The binder covers an exposed strand edge of its target, an AMP nucleosidase from an Alphaproteobacteria bacterium, along with a neighboring helix and a partly hydrophobic patch of loop and strand.

Target sequence: MSENKITIIAESFEAAALEFHRSKLSSKGYRMDGKITSQKFEYMDGPERKDLFDGKPMYSVCFIKDS

Starting binder: SNESEFENVLELMKSAKVLKIAEGAPDEEVIAALRRIVKNPRLLRKAIAAFRIMRRMGGKFELGIALEDDSLYIYATNSKGERLFFILKIN

Here is the predicted structure of the unmutated complex.
Amino acid sequence: MSENKITIIAESFEAAALEFHRSKLSSKGYRMDGKITSQKFEYMDGPERKDLFDGKPMYSVCFIKDS
Amino acid sequence: SNESEFENVLELMKSAKVLKIAEGAPDEEVIAALRRIVKNPRLLRKAIAAFRIMRRMGGKFELGIALEDDSLYIYATNSKGERLFFILKIN
């Protein structure tokens, strides 16, 4: 039931922040849910955990729509 | 009149190549389709990584892919209705 949620995952902090402004989500009633965070992503290849994006941290930010 | 709110985020996707992926499609089929769309090998690896993240979230999805300037944009909606937008660099 997260129809009001948009997640952006970007290679840089600036790209994630810029997209919020460029897409004008604030004028559409969206607010940033928390702050821009970074994390490494992995996937399972059989029993082995492997890095995505060569182990580089990716920046993610979530937006939710105010009622 | 808010049914198209997400369209502003996807304005850059208007010239996108759209890949519609059936629920349950094997990873190999999706990766092969990505290979036909994304010619740059470094970008293809990033697109596959994005797909693997989307697959973890589960469900069916539509995948839109656009290249503008030196960035690769990938859009997806999972089975819960959540929208996911990747911004990846060519280099």

The binder's fourth strand, from Arg83 to Lys89, pairs with target residues Lys5 to Glu11, while its third helix lies over target Phe41, Tyr43, Leu52 and Phe53. All structures and binding effects here are computed estimates, untested by experiment. Each mutant is compared with the parent sequence, the best design up to that point.

The first mutant, p.Glu82Asp/p.Arg83Asn, is predicted to weaken binding greatly. In the parent, binder Glu82 grazes target Ser2 and Lys5, while Arg83 makes backbone hydrogen bonds to Lys5 and Thr7 and rests on Ile6. The mutant cannot be placed reliably. Shorter side chains with little preference for strands may loosen this end of the pairing, though neither can be blamed individually.

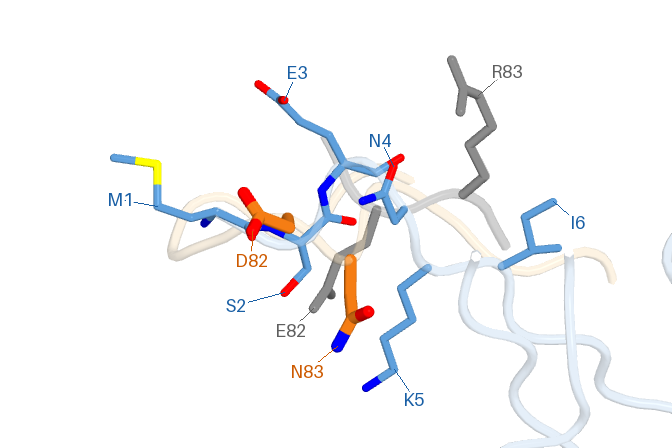
Binder p.Glu82Asp/p.Arg83Asn overlaid on the parent pose near target Met1 to Ile6, with old side chains gray, new ones orange and target residues blue. In every panel, a dashed line is a polar contact in that particular model; only those that persist from model to model count as bonds in the text.

With p.Leu10Tyr/p.Phe85Leu, predicted affinity increases sharply. Binder position 10, in a loop, makes no lasting target contact either way. Leu85 preserves the backbone bonds to target Thr7 and Ile9 and the packing against Ile8, and adds contact with Glu19. Leucine may fit better between the target's strand and helix, but an indirect contribution from Tyr10 is possible. Both substitutions enter the parent sequence.

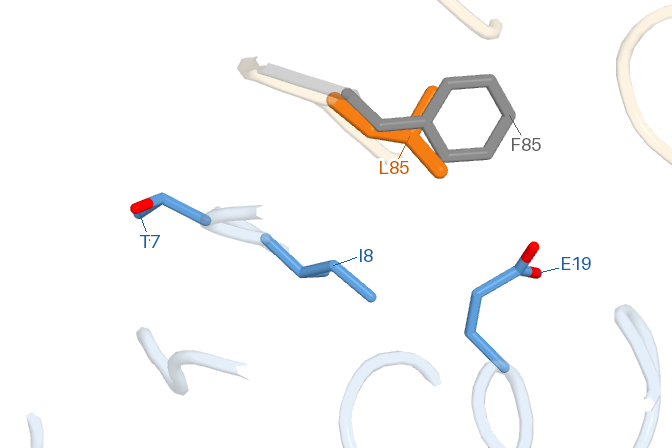
Binder p.Phe85Leu with target Thr7, Ile8 and Glu19.

Next door, p.Phe86Arg is predicted to bind far worse. The parent's ring lies against target Ile9 and Phe53, and arginine yields no dependable complex. A charge is probably costly to bury against these nonpolar side chains.

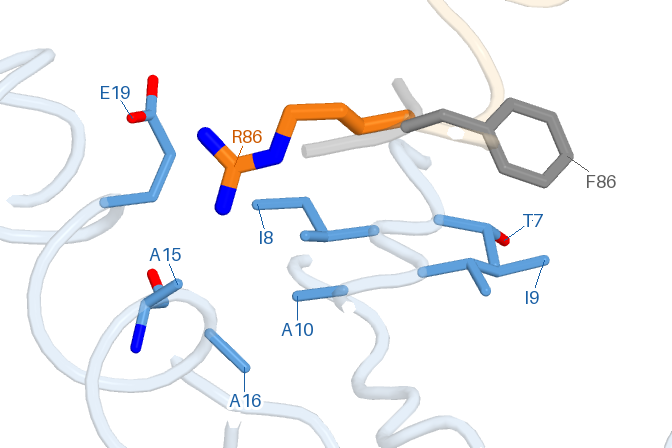
Binder p.Phe86Arg overlaid on the parent pose, with target Thr7 to Ala10, Ala15, Ala16 and Glu19.

The p.Leu88Val mutant is predicted to diminish binding severely. Binder Leu88 touches target Glu11 and Phe53, whereas the mutant's position is uncertain. Valine suits a strand, but may be too short to reach Phe53.

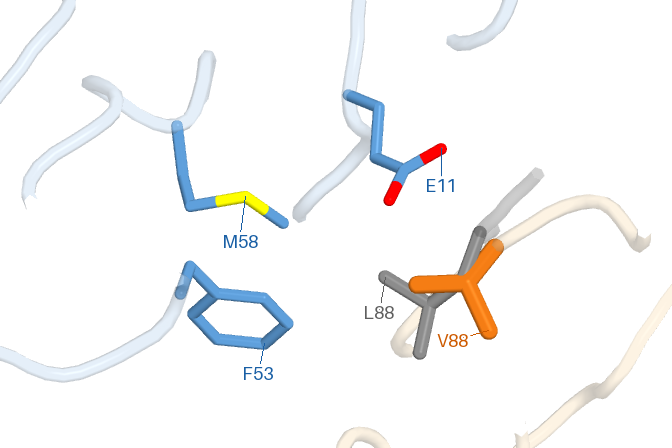
Binder p.Leu88Val with target Glu11, Phe53 and Met58.

In the third helix, p.Lys46Trp brings a large decrease in predicted affinity. Binder Lys46 forms a salt bridge with target Glu11, which a bulky, neutral indole cannot replace. That loss, perhaps with crowding, could explain why no convincing complex emerges.

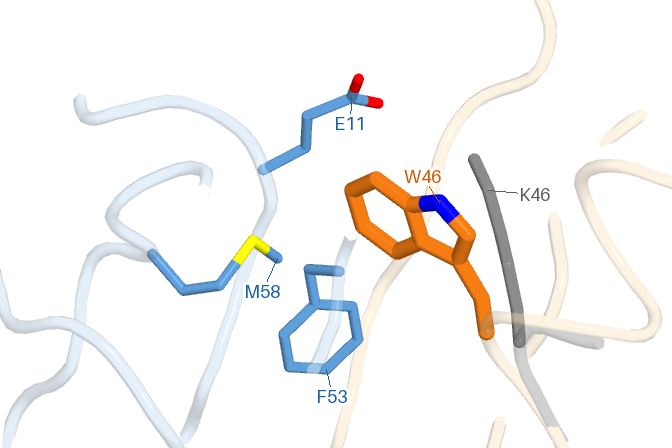
Binder p.Lys46Trp with target Glu11, Phe53 and Met58.

Predicted binding is essentially unchanged by p.Glu7Lys. Glu7, in the binder's first helix, has no persistent partner on the target. Lysine just brushes target Ser23, while binder Ile87 loses contact with Ala15. Charge seems to matter little at this peripheral site, and the parent stays.

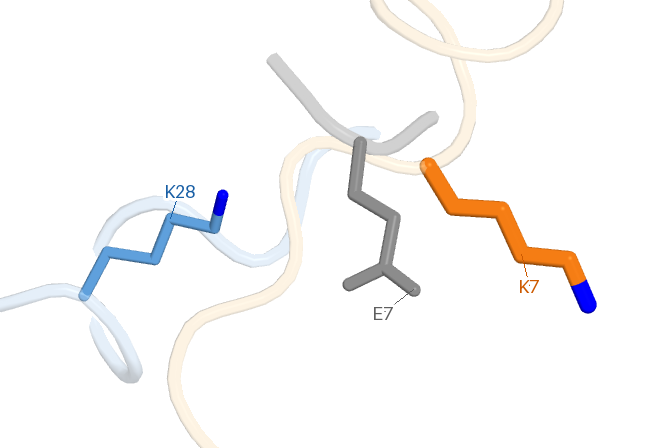
Binder p.Glu7Lys with target Lys28.

The pair p.Arg83Ile/p.Leu88Phe is predicted to weaken binding. Binder Ile83 retains contact with target Ile6 and Thr7 and adds a backbone bond to Lys5, while Phe88 reaches Met58 as well as Glu11 and Phe53. However, the binder shifts, and its Ile87 loses packing against Ala10 and Ala15 and a backbone bond to Glu11. The local gains apparently come at the expense of the strand's seating, and either substitution could be responsible.

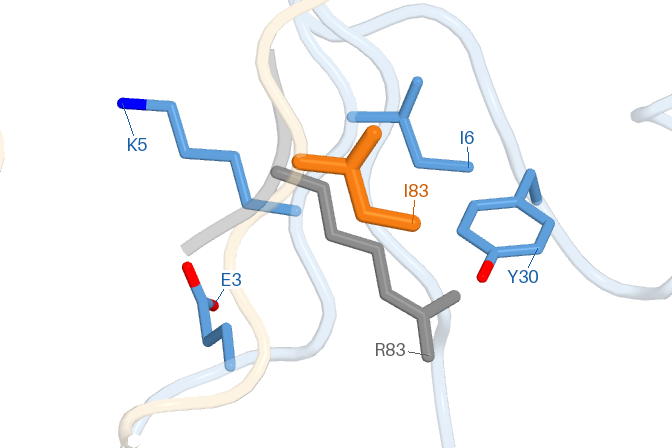
Binder p.Arg83Ile with target Glu3, Lys5, Ile6 and Tyr30.

For p.Phe86Leu, predicted affinity decreases steeply. Leucine keeps the nonpolar character of the ring that meets target Ile9 and Phe53, yet the binding geometry becomes unreliable. Hydrophobicity alone seems insufficient, suggesting that the ring's size or flat face matters.

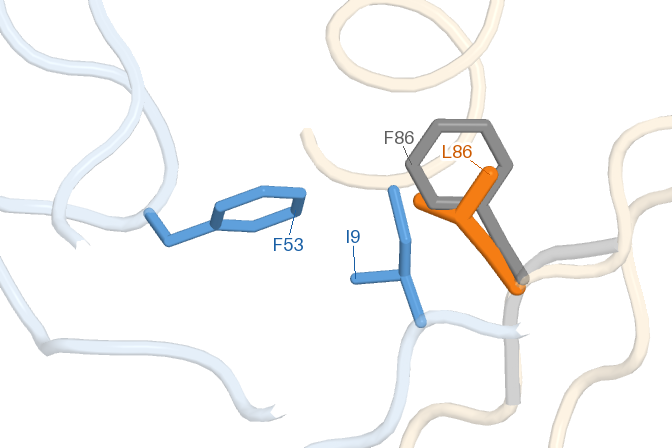
Binder p.Phe86Leu with target Ile9 and Phe53.

The loop substitution p.Asn8Ser leaves predicted affinity about where it was. Binder Asn8 only skims target Ser23 and Lys28, so little is lost when serine no longer does so. Binder Glu82 picks up contact with target Ser2 without evident benefit, and the parent is retained.

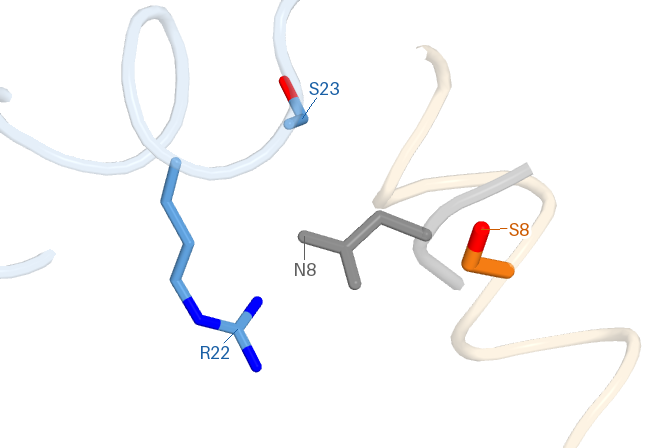
Binder p.Asn8Ser with target Arg22 and Ser23.

Back in the third helix, p.Ala49Val is predicted to bind much worse. The binder's alanine sits against target Leu52 and Phe53, and valine gives no trustworthy arrangement. There is probably no room for a branched side chain, which also suits a helix less well.

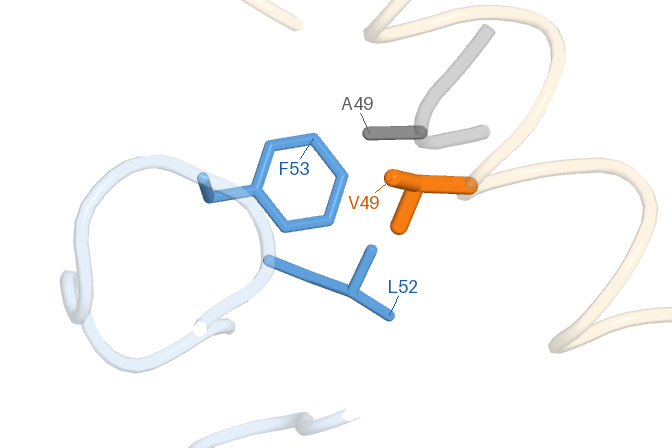
Binder p.Ala49Val with target Leu52 and Phe53.

The p.Phe86Asn mutant is predicted to diminish binding greatly. A small polar amide replaces the ring against target Ile9 and Phe53, and the model settles on no clear placement. Together with arginine and leucine, this points to a need for a broad aromatic surface.

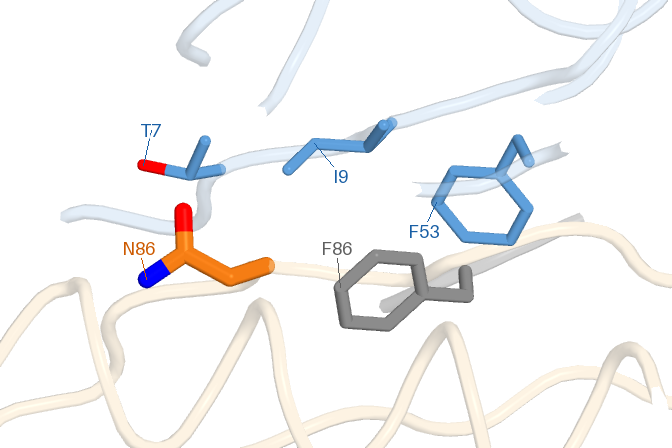
Binder p.Phe86Asn overlaid on the parent pose, with target Thr7, Ile9 and Phe53.

Trimming the next residue, p.Ile87Val, is predicted to strengthen binding. Valine keeps the backbone bonds to target Ile9 and Glu11 and the packing on Ala10 and Glu19, but gives up Ile8 and Ala15. Binder Arg83 gains contact with target Glu3. The smaller side chain may let the strand settle more comfortably, although the contacts do not establish this. Val87 joins the parent sequence.

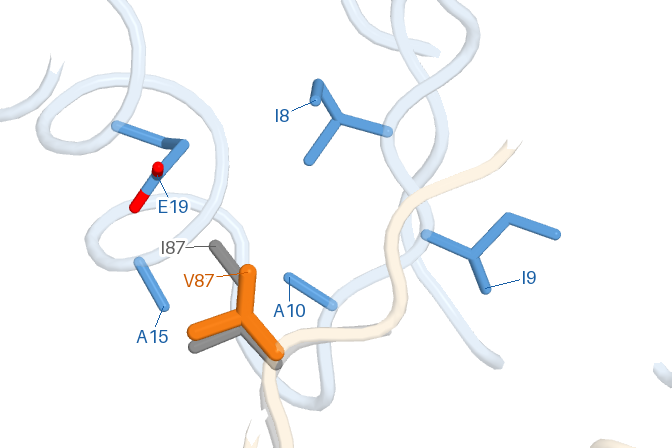
Binder p.Ile87Val with target Ile8, Ile9, Ala10, Ala15 and Glu19.

Predicted affinity decreases with p.Arg83Glu. In the current parent, binder Arg83 lies against target Glu3 and Ile6, hydrogen-bonds to Tyr30 and pairs with Thr7 through its backbone. Glutamate keeps only the Ile6 and Thr7 contacts, and binder Tyr73 loses its packing against target Arg22. A shorter, negative side chain is plausibly a poor neighbor for Glu3.

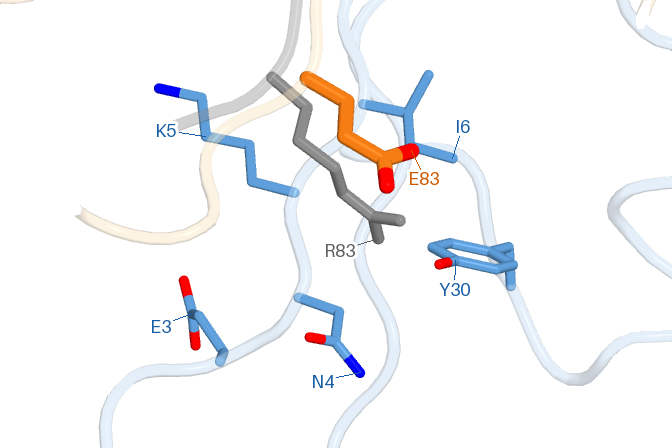
Binder p.Arg83Glu with target Glu3 to Ile6 and Tyr30.

The combination p.Glu82Asn/p.Arg83Glu is predicted to bind far worse than the parent. The contacts of binder Arg83 with target Glu3 and Tyr30 were already lost with glutamate alone, but now the whole placement is doubtful, implicating Asn82 in the extra loss. Binder Glu82 has no stable target contact, so the effect may be indirect: asparagine, like aspartate earlier, could destabilize the strand.

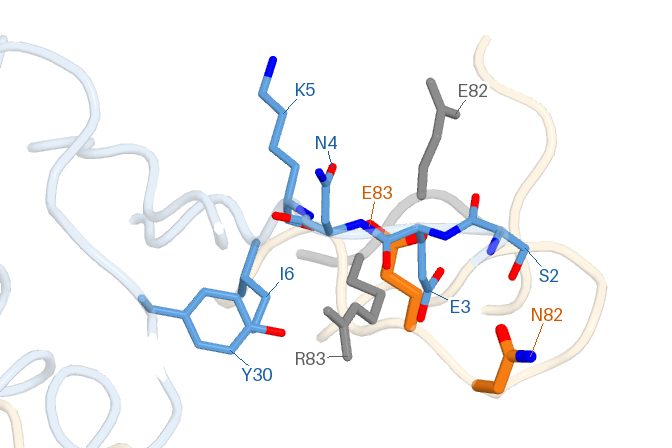
Binder p.Glu82Asn/p.Arg83Glu overlaid on the parent pose, with target Ser2 to Ile6 and Tyr30.

With p.Ile53Tyr, binding is predicted to weaken drastically. Binder Ile53 nestles among target Phe41, Leu52 and Phe53, and tyrosine produces no credible complex. Its ring and hydroxyl are probably too large and polar for that space.

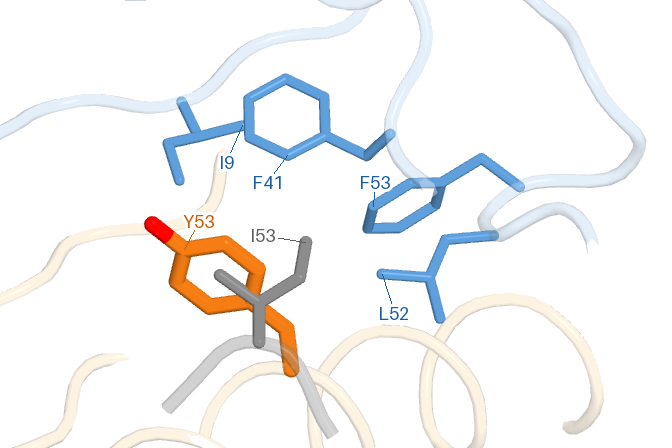
Binder p.Ile53Tyr with target Ile9, Phe41, Leu52 and Phe53.

The p.Glu68Pro/p.Leu84Glu mutant also shows a large decrease in predicted affinity. In the parent, binder Glu68 lightly touches target Arg22, and Leu84 lies against Thr7 and Ile9. The mutant's orientation is unresolved. Proline could disrupt the binder's second strand, and glutamate puts charge into a largely nonpolar contact, but their effects cannot be separated.

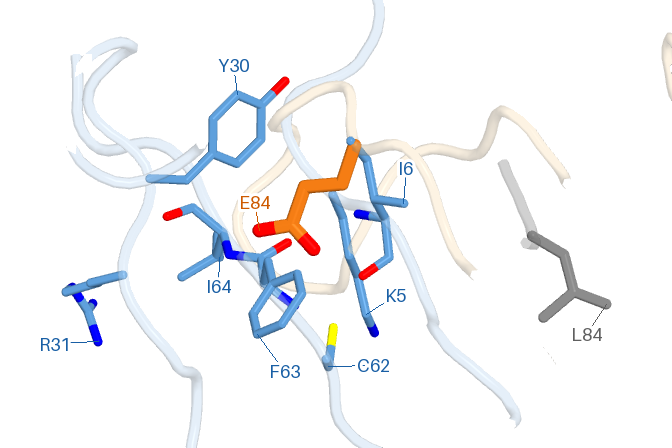
Binder p.Leu84Glu overlaid on the parent pose, with target Lys5, Ile6, Tyr30, Arg31 and Cys62 to Ile64.

The best design overall carries p.Leu10Tyr/p.Phe85Leu/p.Ile87Val. It is predicted to bind far better than the starting binder, with a confidently modeled interface.

Final binder: SNESEFENVYELMKSAKVLKIAEGAPDEEVIAALRRIVKNPRLLRKAIAAFRIMRRMGGKFELGIALEDDSLYIYATNSKGERLLFVLKIN

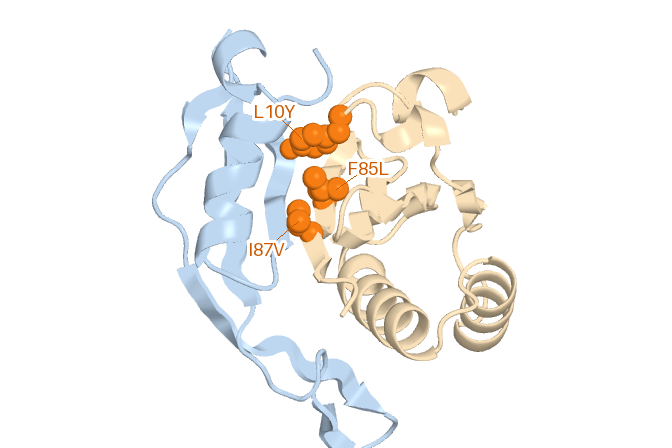
The final complex, with the target pale blue, the binder pale orange and side chains that differ from the start as orange spheres.

For this target, the predictions favor an intact binder strand paired with Thr7, Ile9 and Glu11. On the face toward target Glu19, they favor modest aliphatic side chains: Val87 and, less certainly, Leu85. On the face toward target Ile9 and Phe53, they favor aromatic Phe86 flanked by Leu84 and Leu88. The binder's helix is best served by small Ala49 and aliphatic Ile53 against the hydrophobic patch around target Leu52 and Phe53.

Around that core, the models favor positive binder residues near target acids: Lys46 with Glu11 and Arg83 near Glu3, while an untested Arg45 pairs with Asp54. Binder positions 7 and 8 appear tolerant. The changes to avoid are added bulk at 46, 49 and 53, loss of the ring at 86, shortening at 88, negative charge at 83 and, more tentatively, asparagine or aspartate at 82.